# Tuning an antibody Fv against a glutaredoxin domain-containing protein

The target is a glutaredoxin domain-containing protein from Caudoviricetes.

Target sequence: MVKVYSKYNCKNCKQVKRLLKFSEIDYVEINVEDNEEAFKYVKEELGFSNLPVIVAQDVEPFEFNSIKVNEFVKSHAHG

Starting Fv, with VH and VL each numbered sequentially: VH: QITLKESGPTLVKPTQTLTLTCTFSGFSLDEKFIGASWIRQPPGKALEWLASILSEDIKRYNPSLKSRLTVTKDTSKNQVVLTMTNMDPVDTATYYCARIHLIILDYWGQGTLVTVSS VL: DIQMTQSPSSLSTSVGDRVTITCRASQDIGKDLAWYQQKPGKAPKLLIYDATTLQSGVASRFSGSGSGTDFTFTISSLQPEDVATYFCQQIYSAPWTFGQGTKLEIK

Structure prediction before any mutation:
Amino acid sequence: MVKVYSKYNCKNCKQVKRLLKFSEIDYVEINVEDNEEAFKYVKEELGFSNLPVIVAQDVEPFEFNSIKVNEFVKSHAHG
Amino acid sequence: QITLKESGPTLVKPTQTLTLTCTFSGFSLDEKFIGASWIRQPPGKALEWLASILSEDIKRYNPSLKSRLTVTKDTSKNQVVLTMTNMDPVDTATYYCARIHLIILDYWGQGTLVTVSS
Amino acid sequence: DIQMTQSPSSLSTSVGDRVTITCRASQDIGKDLAWYQQKPGKAPKLLIYDATTLQSGVASRFSGSGSGTDFTFTISSLQPEDVATYFCQQIYSAPWTFGQGTKLEIK
């Protein structure tokens, strides 16, 4: 299961979600502004401050980075 | 200055394969989150998306035409190529290429009219 | 497939008038909608993306609104150079479908 942690009015979040959808990678979106536990998880446990944050079983969690997003998409798009 | 230009034959006979090339300038197909789409417009009708390819080499095809379409890229030439098999007179249209930035078609070529007739 | 239906199909109005064009999606697409202008004999030009965001370099008289299934494109004061066909495109899911277009003319 791929989880995408996001917030409202987040350009990078929208871009990543569209790329995942284009690539037919299923994900669940978790908006940290609506979920205090998710916000604490991303900020305090993972130590990230740049959204979106991607969490999946087969990779280390990462905050927004265009290279890491590209690598993640390439490895998960079954083409 | 970002530009896209379509090139290829303007007249094709039924059953033949169409090959169109889109040549880009002002940006590189190696750039992250960049890609290209092919879109056509039959005379007097709505635009129809055909195929897309991203810099990550992820491809998508219109399901109604998927068996007839192939899209490839050559990053060293800054080109994307569309191949469409078994052409028919109903495929007569202006064919456009356009740059994708995160699904948004932000720059389009001028288009090339392809006529399919015997 | 998501069907995009535009209204009206054609429109004839005067310079300086407010122009309103609507686009309806057959399902909820959020704000995943773009508006294009296609002048006679020219390639389409992106005007608005994400339903409301004006593309860089596009005149401020153009605007978009809406979300979900109902979207509106507005020209606040029609100029002679705005003679064109306008169409929407959903950017929510493949196949990325287009509206049939609205031909705008000046009386």

Every structure and outcome here reflects a computed view of the interface, not a laboratory measurement.

## Trial 1

Q: VH L54E/I58W: good idea or bad idea for binding?

A: Bad idea; predicted binding drops sharply. In the starting design, both CDR-H2 residues rest on target F22, and VH I58 also meets target S23, V73 and A77. The variant cannot be placed reliably on the target. A charge beside an aromatic ring or an oversized tryptophan could be responsible. The starting design remains the parent sequence.

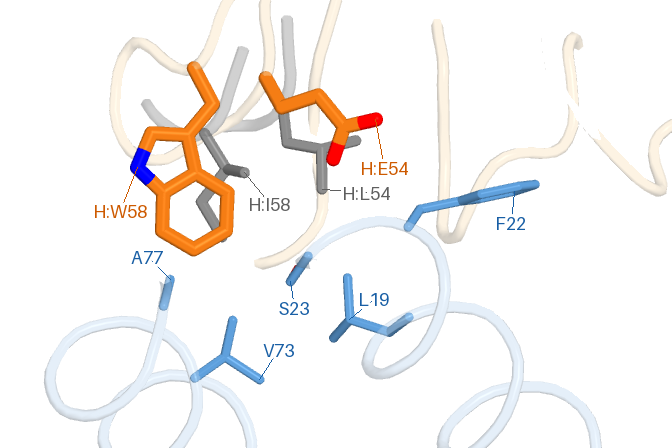
VH L54E/I58W near target L19, F22, S23, V73 and A77, with old side chains gray, new ones orange and target residues blue. These views use one predicted model apiece and draw its polar contacts as dashes; the discussion ignores those that don't recur across predictions.

## Trial 2

Q: Does the VH E56R variant bind less well than the parent sequence?

A: Yes, it is predicted to bind less well. VH E56, in CDR-H2, hydrogen-bonds to target N70 and lies against target K74, whereas arginine only grazes them. The lost hydrogen bond and a positive charge beside a lysine may both count against it. The mutation is dropped.

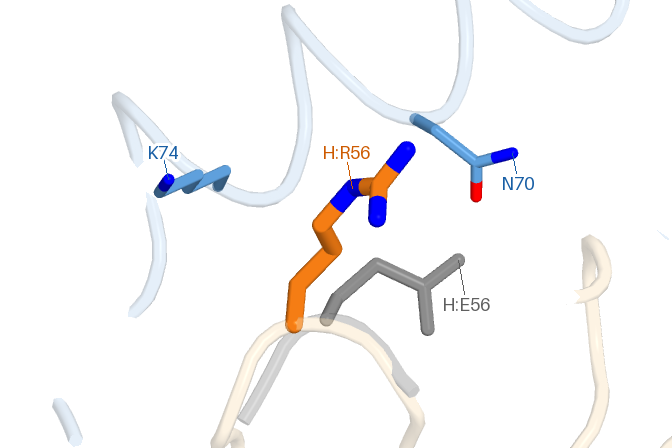
VH E56R beside target N70 and K74.

## Trial 3

Q: Does VH E56S/VH L102K/VL I91Y bind more tightly than the parent sequence?

A: Yes, more tightly in the prediction. Serine at VH 56 gives up the hydrogen bond to target N70 and only brushes target N70, V73 and K74. VH K102 in CDR-H3 still meets target Q15, and VL Y91 in CDR-L3 still meets target R18. Lysine may suit the polar glutamine, and aromatic rings often pair well with arginine, but no single mutation can take the credit. All three enter the parent sequence.

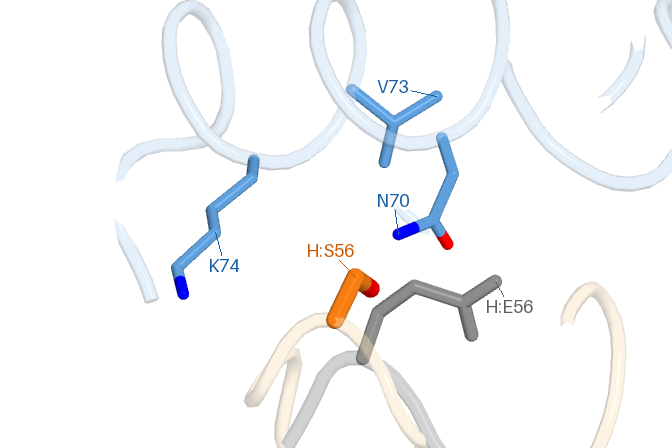
VH E56S with target N70, V73 and K74.

## Trial 4

Q: Is VL A94S worth synthesizing if the goal is tighter binding?

A: No, it is expected to bind worse. Neither alanine nor serine at this CDR-L3 position stays in touch with the target. Elsewhere, VH R60 gains contact with target S23, including a hydrogen bond to its backbone, so the contacts do not explain the decline. Alanine stays.

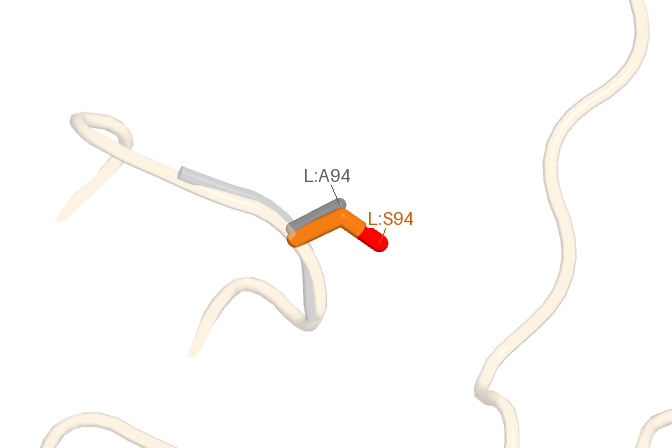
VL A94S, with no target residue near enough to draw.

## Trial 5

Q: Would VH S56W/VH I103E/VL K31E be preferred over the parent sequence for engaging the target?

A: No, the parent sequence is predicted to bind far better and is kept. Its VH I103, in CDR-H3, nestles against target R18, L19 and F22. VH S56 only skims the target, as does VL K31 in CDR-L1, near target R18. The variant has no dependable modelled position. Burying glutamate against leucine and phenylalanine is a plausible cost, though the other mutations may contribute.

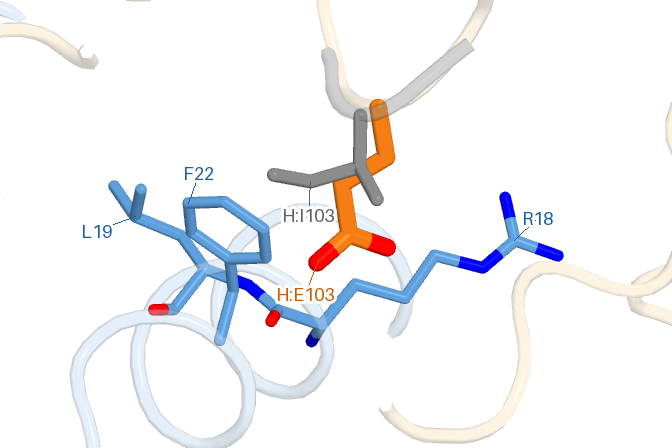
VH I103E, overlaid on the parent sequence's pose, with target R18, L19 and F22.

## Trial 6

Q: Does VH D57N/VH I103M/VL D50Q make this a better or a worse binder?

A: A much worse binder, by prediction. In the parent sequence, VH D57 in CDR-H2 forms a salt bridge with target K74, and VL D50 in CDR-L2 pairs with target K14 and R18. The amides remove those negative charges, while methionine replaces the branched side chain beside target L19 and F22. Lost charge pairing may matter, but the variant's placement is too uncertain to tell. Nothing carries forward.

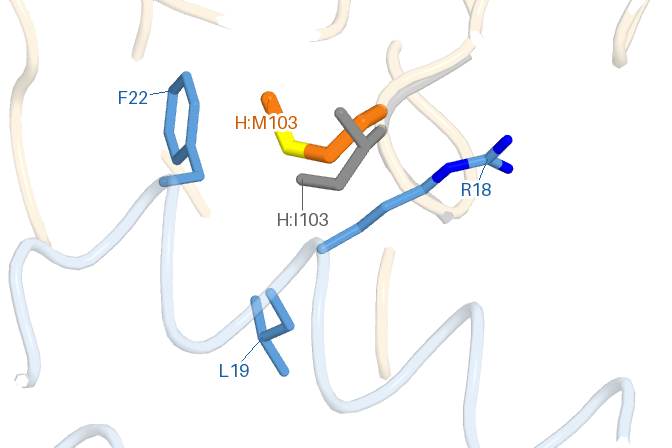
VH I103M, superimposed on the parent sequence's pose, with target R18, L19 and F22.

## Trial 7

Q: VH I58V: good idea or bad idea for binding?

A: Good idea; predicted affinity rises. Isoleucine reaches target F22, S23, V73 and A77, while valine, one carbon smaller, keeps only target S23. Reduced contact does not itself explain the gain, though a compact side chain may let CDR-H2 settle more comfortably. VH V58 joins the parent sequence.

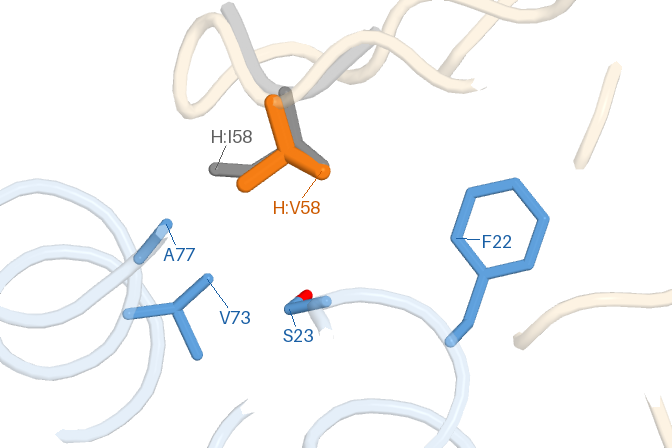
VH I58V among target F22, S23, V73 and A77.

## Trial 8

Q: Does VH S56G/VH R60Y/VL Y91D bind less well than the parent sequence?

A: Yes, modelled binding is far weaker. Beforehand, VH R60 in CDR-H2 hydrogen-bonds to the backbone of target F22 and forms a salt bridge with target E24. VL Y91 leans on target R18, and VH S56 now sits against target V73 and K74. No trustworthy arrangement emerges for the variant. Losing the arginine's charge, losing the VL aromatic ring or loosening the loop with glycine could each hurt. The parent sequence stands.

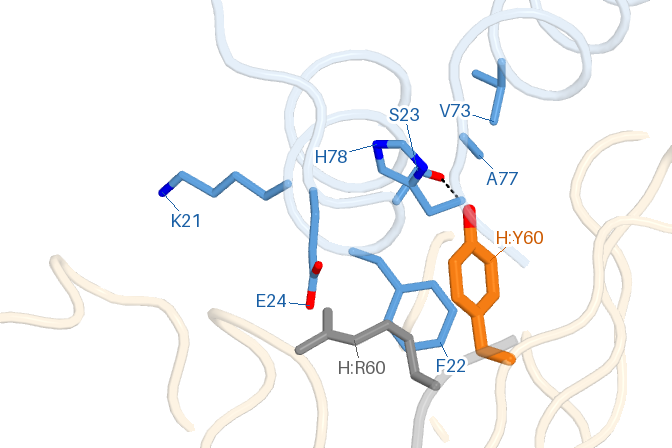
VH R60Y and nearby target residues, including K21, F22, S23 and E24.

## Trial 9

Q: Does VH R60N bind more tightly than the parent sequence does?

A: No, it is predicted to bind far less tightly. Asparagine preserves the contact with target F22 and the hydrogen bond to its backbone, but loses target E24 altogether. New contacts from VH V58 to target A77 and from VL Y92 to target K21 do not compensate. This lone mutation suggests that arginine's reach and its salt bridge to target E24 are important. VH R60 stays.

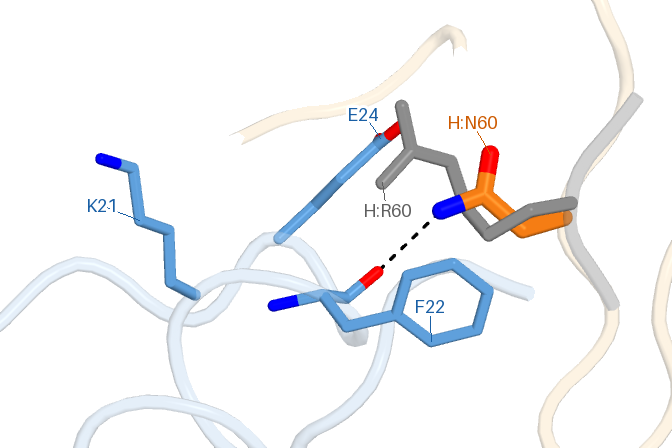
VH R60N with target K21, F22 and E24.

## Trial 10

Q: Is VH K32P/VL G30E worth synthesizing for tighter binding?

A: Yes, likely worth it, since computed binding improves. Proline in CDR-H1 touches target S66, I67 and N70, just as lysine does, while neighbouring VH F33 loses target V69. VL position 30, in CDR-L1, makes no lasting contact either way. The contacts offer no clear cause: proline may stiffen its loop, or the more negative overall charge may suit this lysine-rich surface. Both mutations enter the parent sequence.

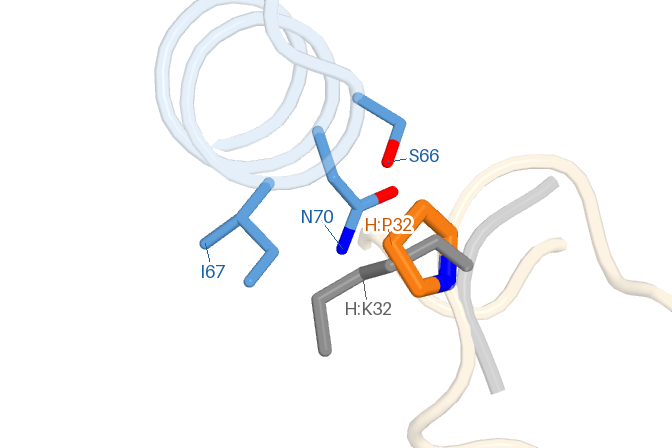
VH K32P beside target S66, I67 and N70.

## Trial 11

Q: Would VH S56Y/VH I104L/VL Y92L be preferred over the parent sequence?

A: No, the parent sequence has much better predicted binding and is retained. Tyrosine at VH 56 trades target V73 for N70 while keeping target K74. In CDR-H3, VH I104L removes a faint contact with target R18. VL L92, in CDR-L3, keeps the hydrogen bond from its own backbone to target K21. These modest shifts hardly explain so large a drop, though crowding at VH 56 or loss of the ring at VL 92 might.

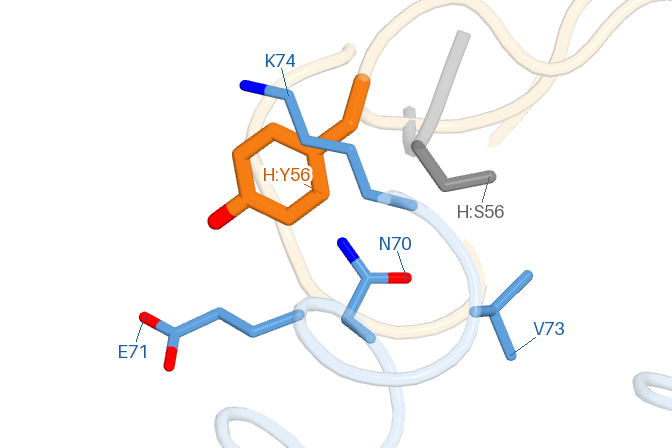
VH S56Y with target N70, E71, V73 and K74.

## Trial 12

Q: Does VH L54V turn this into a better or a worse binder?

A: A worse binder, according to the prediction. Valine still touches target F22, and other contacts even appear: VH F33 with target V16, VH V58 with target F22, and a salt bridge from VH D57 to target K74. That leaves the decline unexplained, although leucine's longer reach may fit the phenylalanine ring better. Leucine is kept.

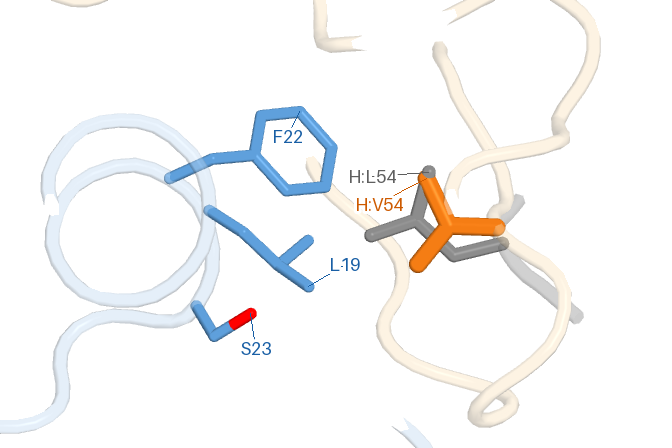
VH L54V near target L19, F22 and S23.

## Trial 13

Q: VH L54W/S55H: good idea or bad idea for binding?

A: Bad idea; predicted binding falls steeply. Tryptophan reaches target L19 as well as F22, but histidine merely rests against target N70, where VH S55 makes a hydrogen bond. VH P32 also loses target I67, and VH I103 loses target L19. The larger CDR-H2 side chains may displace neighbouring loops, though their separate effects are unknown. Neither is adopted.

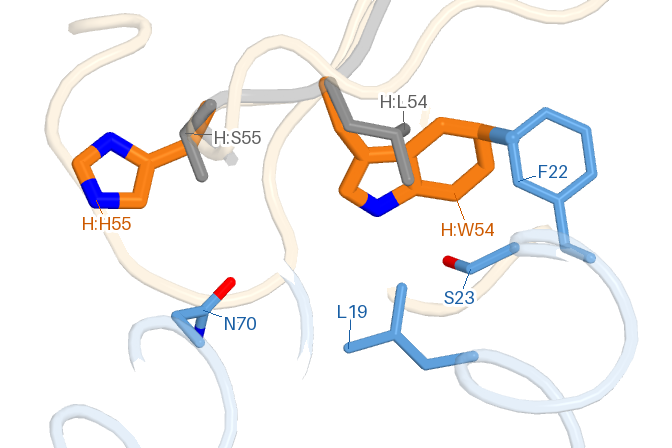
VH L54W/S55H with target L19, F22, S23 and N70.

## Trial 14

Q: Does VH S56T/VL D32E bind less well than the parent sequence?

A: No, it is expected to bind about as well. Threonine keeps target V73 and K74 and adds target N70. In CDR-L1, the longer VL E32 retains the salt bridge to target R18 and gains another to target K21. The backbone of VH F33 also hydrogen-bonds to target N70. These conservative mutations seem tolerated together, but the added contacts bring no clear benefit, so the parent sequence is unchanged.

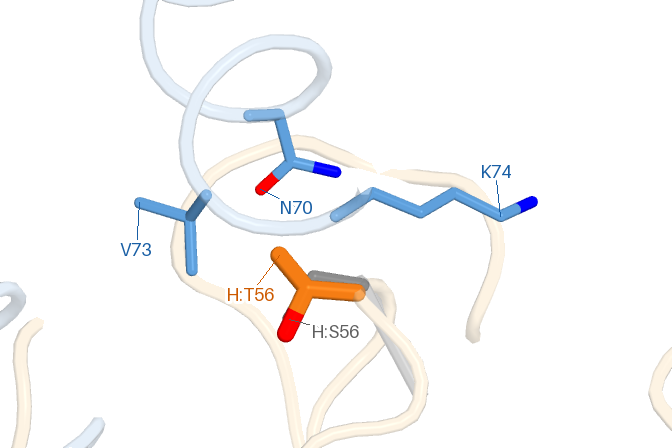
VH S56T beside target N70, V73 and K74.

## Trial 15

Q: Does VH S56D/VL Y92E bind more tightly than the parent sequence?

A: No, far less tightly as modelled. VL E92 keeps its backbone hydrogen bond to target K21 and adds a salt bridge there. However, VH D56 loses steady contact with the target, and VH S55 gives up its hydrogen bond to target N70 while meeting target K74. VH F33 trades target Q15 for V69. Disturbing CDR-H2 or removing the tyrosine ring may outweigh the new charge pair. Both mutations are discarded.

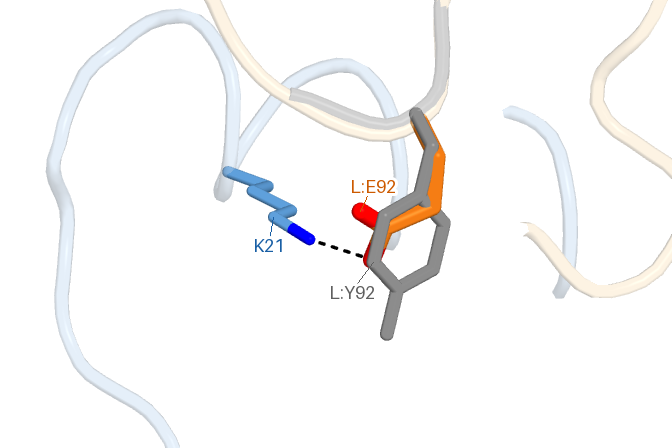
VL Y92E next to target K21.

## Trial 16

Q: Is VH S55D/S56R worth synthesizing if the goal is tighter binding?

A: No, it is predicted to bind much worse. VH D55 lies against target K74 without the hydrogen bond to target N70, and VH R56 finds no stable partner. VH P32 loses target I67, and VH F33 loses target Q15 and F64. Gains elsewhere, including a backbone hydrogen bond between VH D57 and target G79, do not make up the difference. Arginine again seems ill suited beside target K74, though the aspartate may share the blame. The parent sequence is kept.

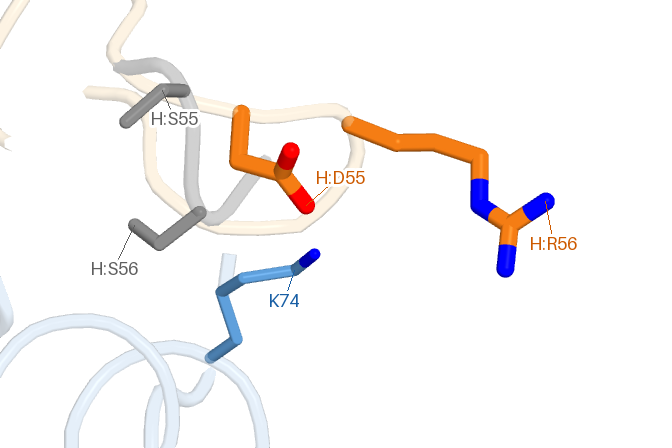
VH S55D/S56R near target K74, with the parent Fv overlaid on the variant's pose.

## The resulting design and what this target favors

The best design carries VH K32P/E56S/I58V/L102K and VL G30E/I91Y. It is predicted to bind far better than the starting Fv, and its interface is modelled with confidence.

Final sequence: VH: QITLKESGPTLVKPTQTLTLTCTFSGFSLDEPFIGASWIRQPPGKALEWLASILSSDVKRYNPSLKSRLTVTKDTSKNQVVLTMTNMDPVDTATYYCARIHKIILDYWGQGTLVTVSS VL: DIQMTQSPSSLSTSVGDRVTITCRASQDIEKDLAWYQQKPGKAPKLLIYDATTLQSGVASRFSGSGSGTDFTFTISSLQPEDVATYFCQQYYSAPWTFGQGTKLEIK

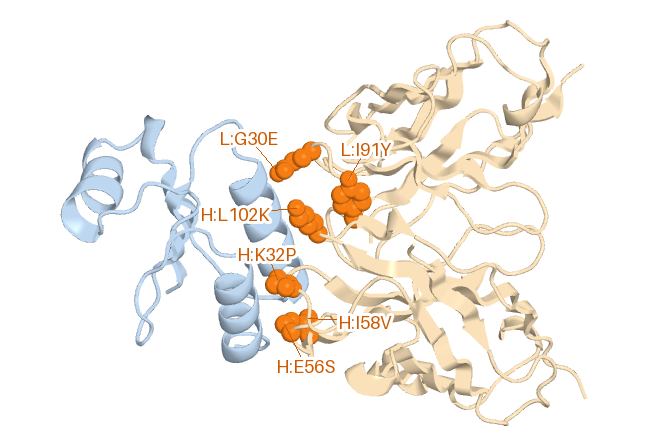
The whole final complex, with the target pale blue, the binder pale orange and side chains that differ from the start as orange spheres.

The predictions favor a largely hydrophobic cradle around target F22, built from VH W49, S52, L54 and I103 and VL W96. Size matters here: leucine is preferred to valine at VH 54, and valine to isoleucine at nearby VH 58. Alongside, VH P32 and F33 supply nonpolar rings that together cover target Q15, L19, F64, S66, I67 and N70.

Around that core, they favor complementary charges. The clearest case is VH R60 opposite target E24. Acidic VL D32 and D50 face target R18, with VL D50 also reaching target K14. Aromatic VL Y91 on target R18 and VH K102 on target Q15 fit as well, although their individual value is untested.

Near target N70, V73 and K74, the predictions favor small, neutral hydroxyl side chains: serine at VH 55, and serine or perhaps threonine at VH 56. They argue against arginine at VH 56, asparagine at VH 60 and serine at VL 94. With less certainty, because the mutations come in combinations, they also discourage charge within the cradle, bulky or acidic residues at VH 54 and 55, large rings at VH 56 and 58, and replacing VL Y92, even to gain a salt bridge.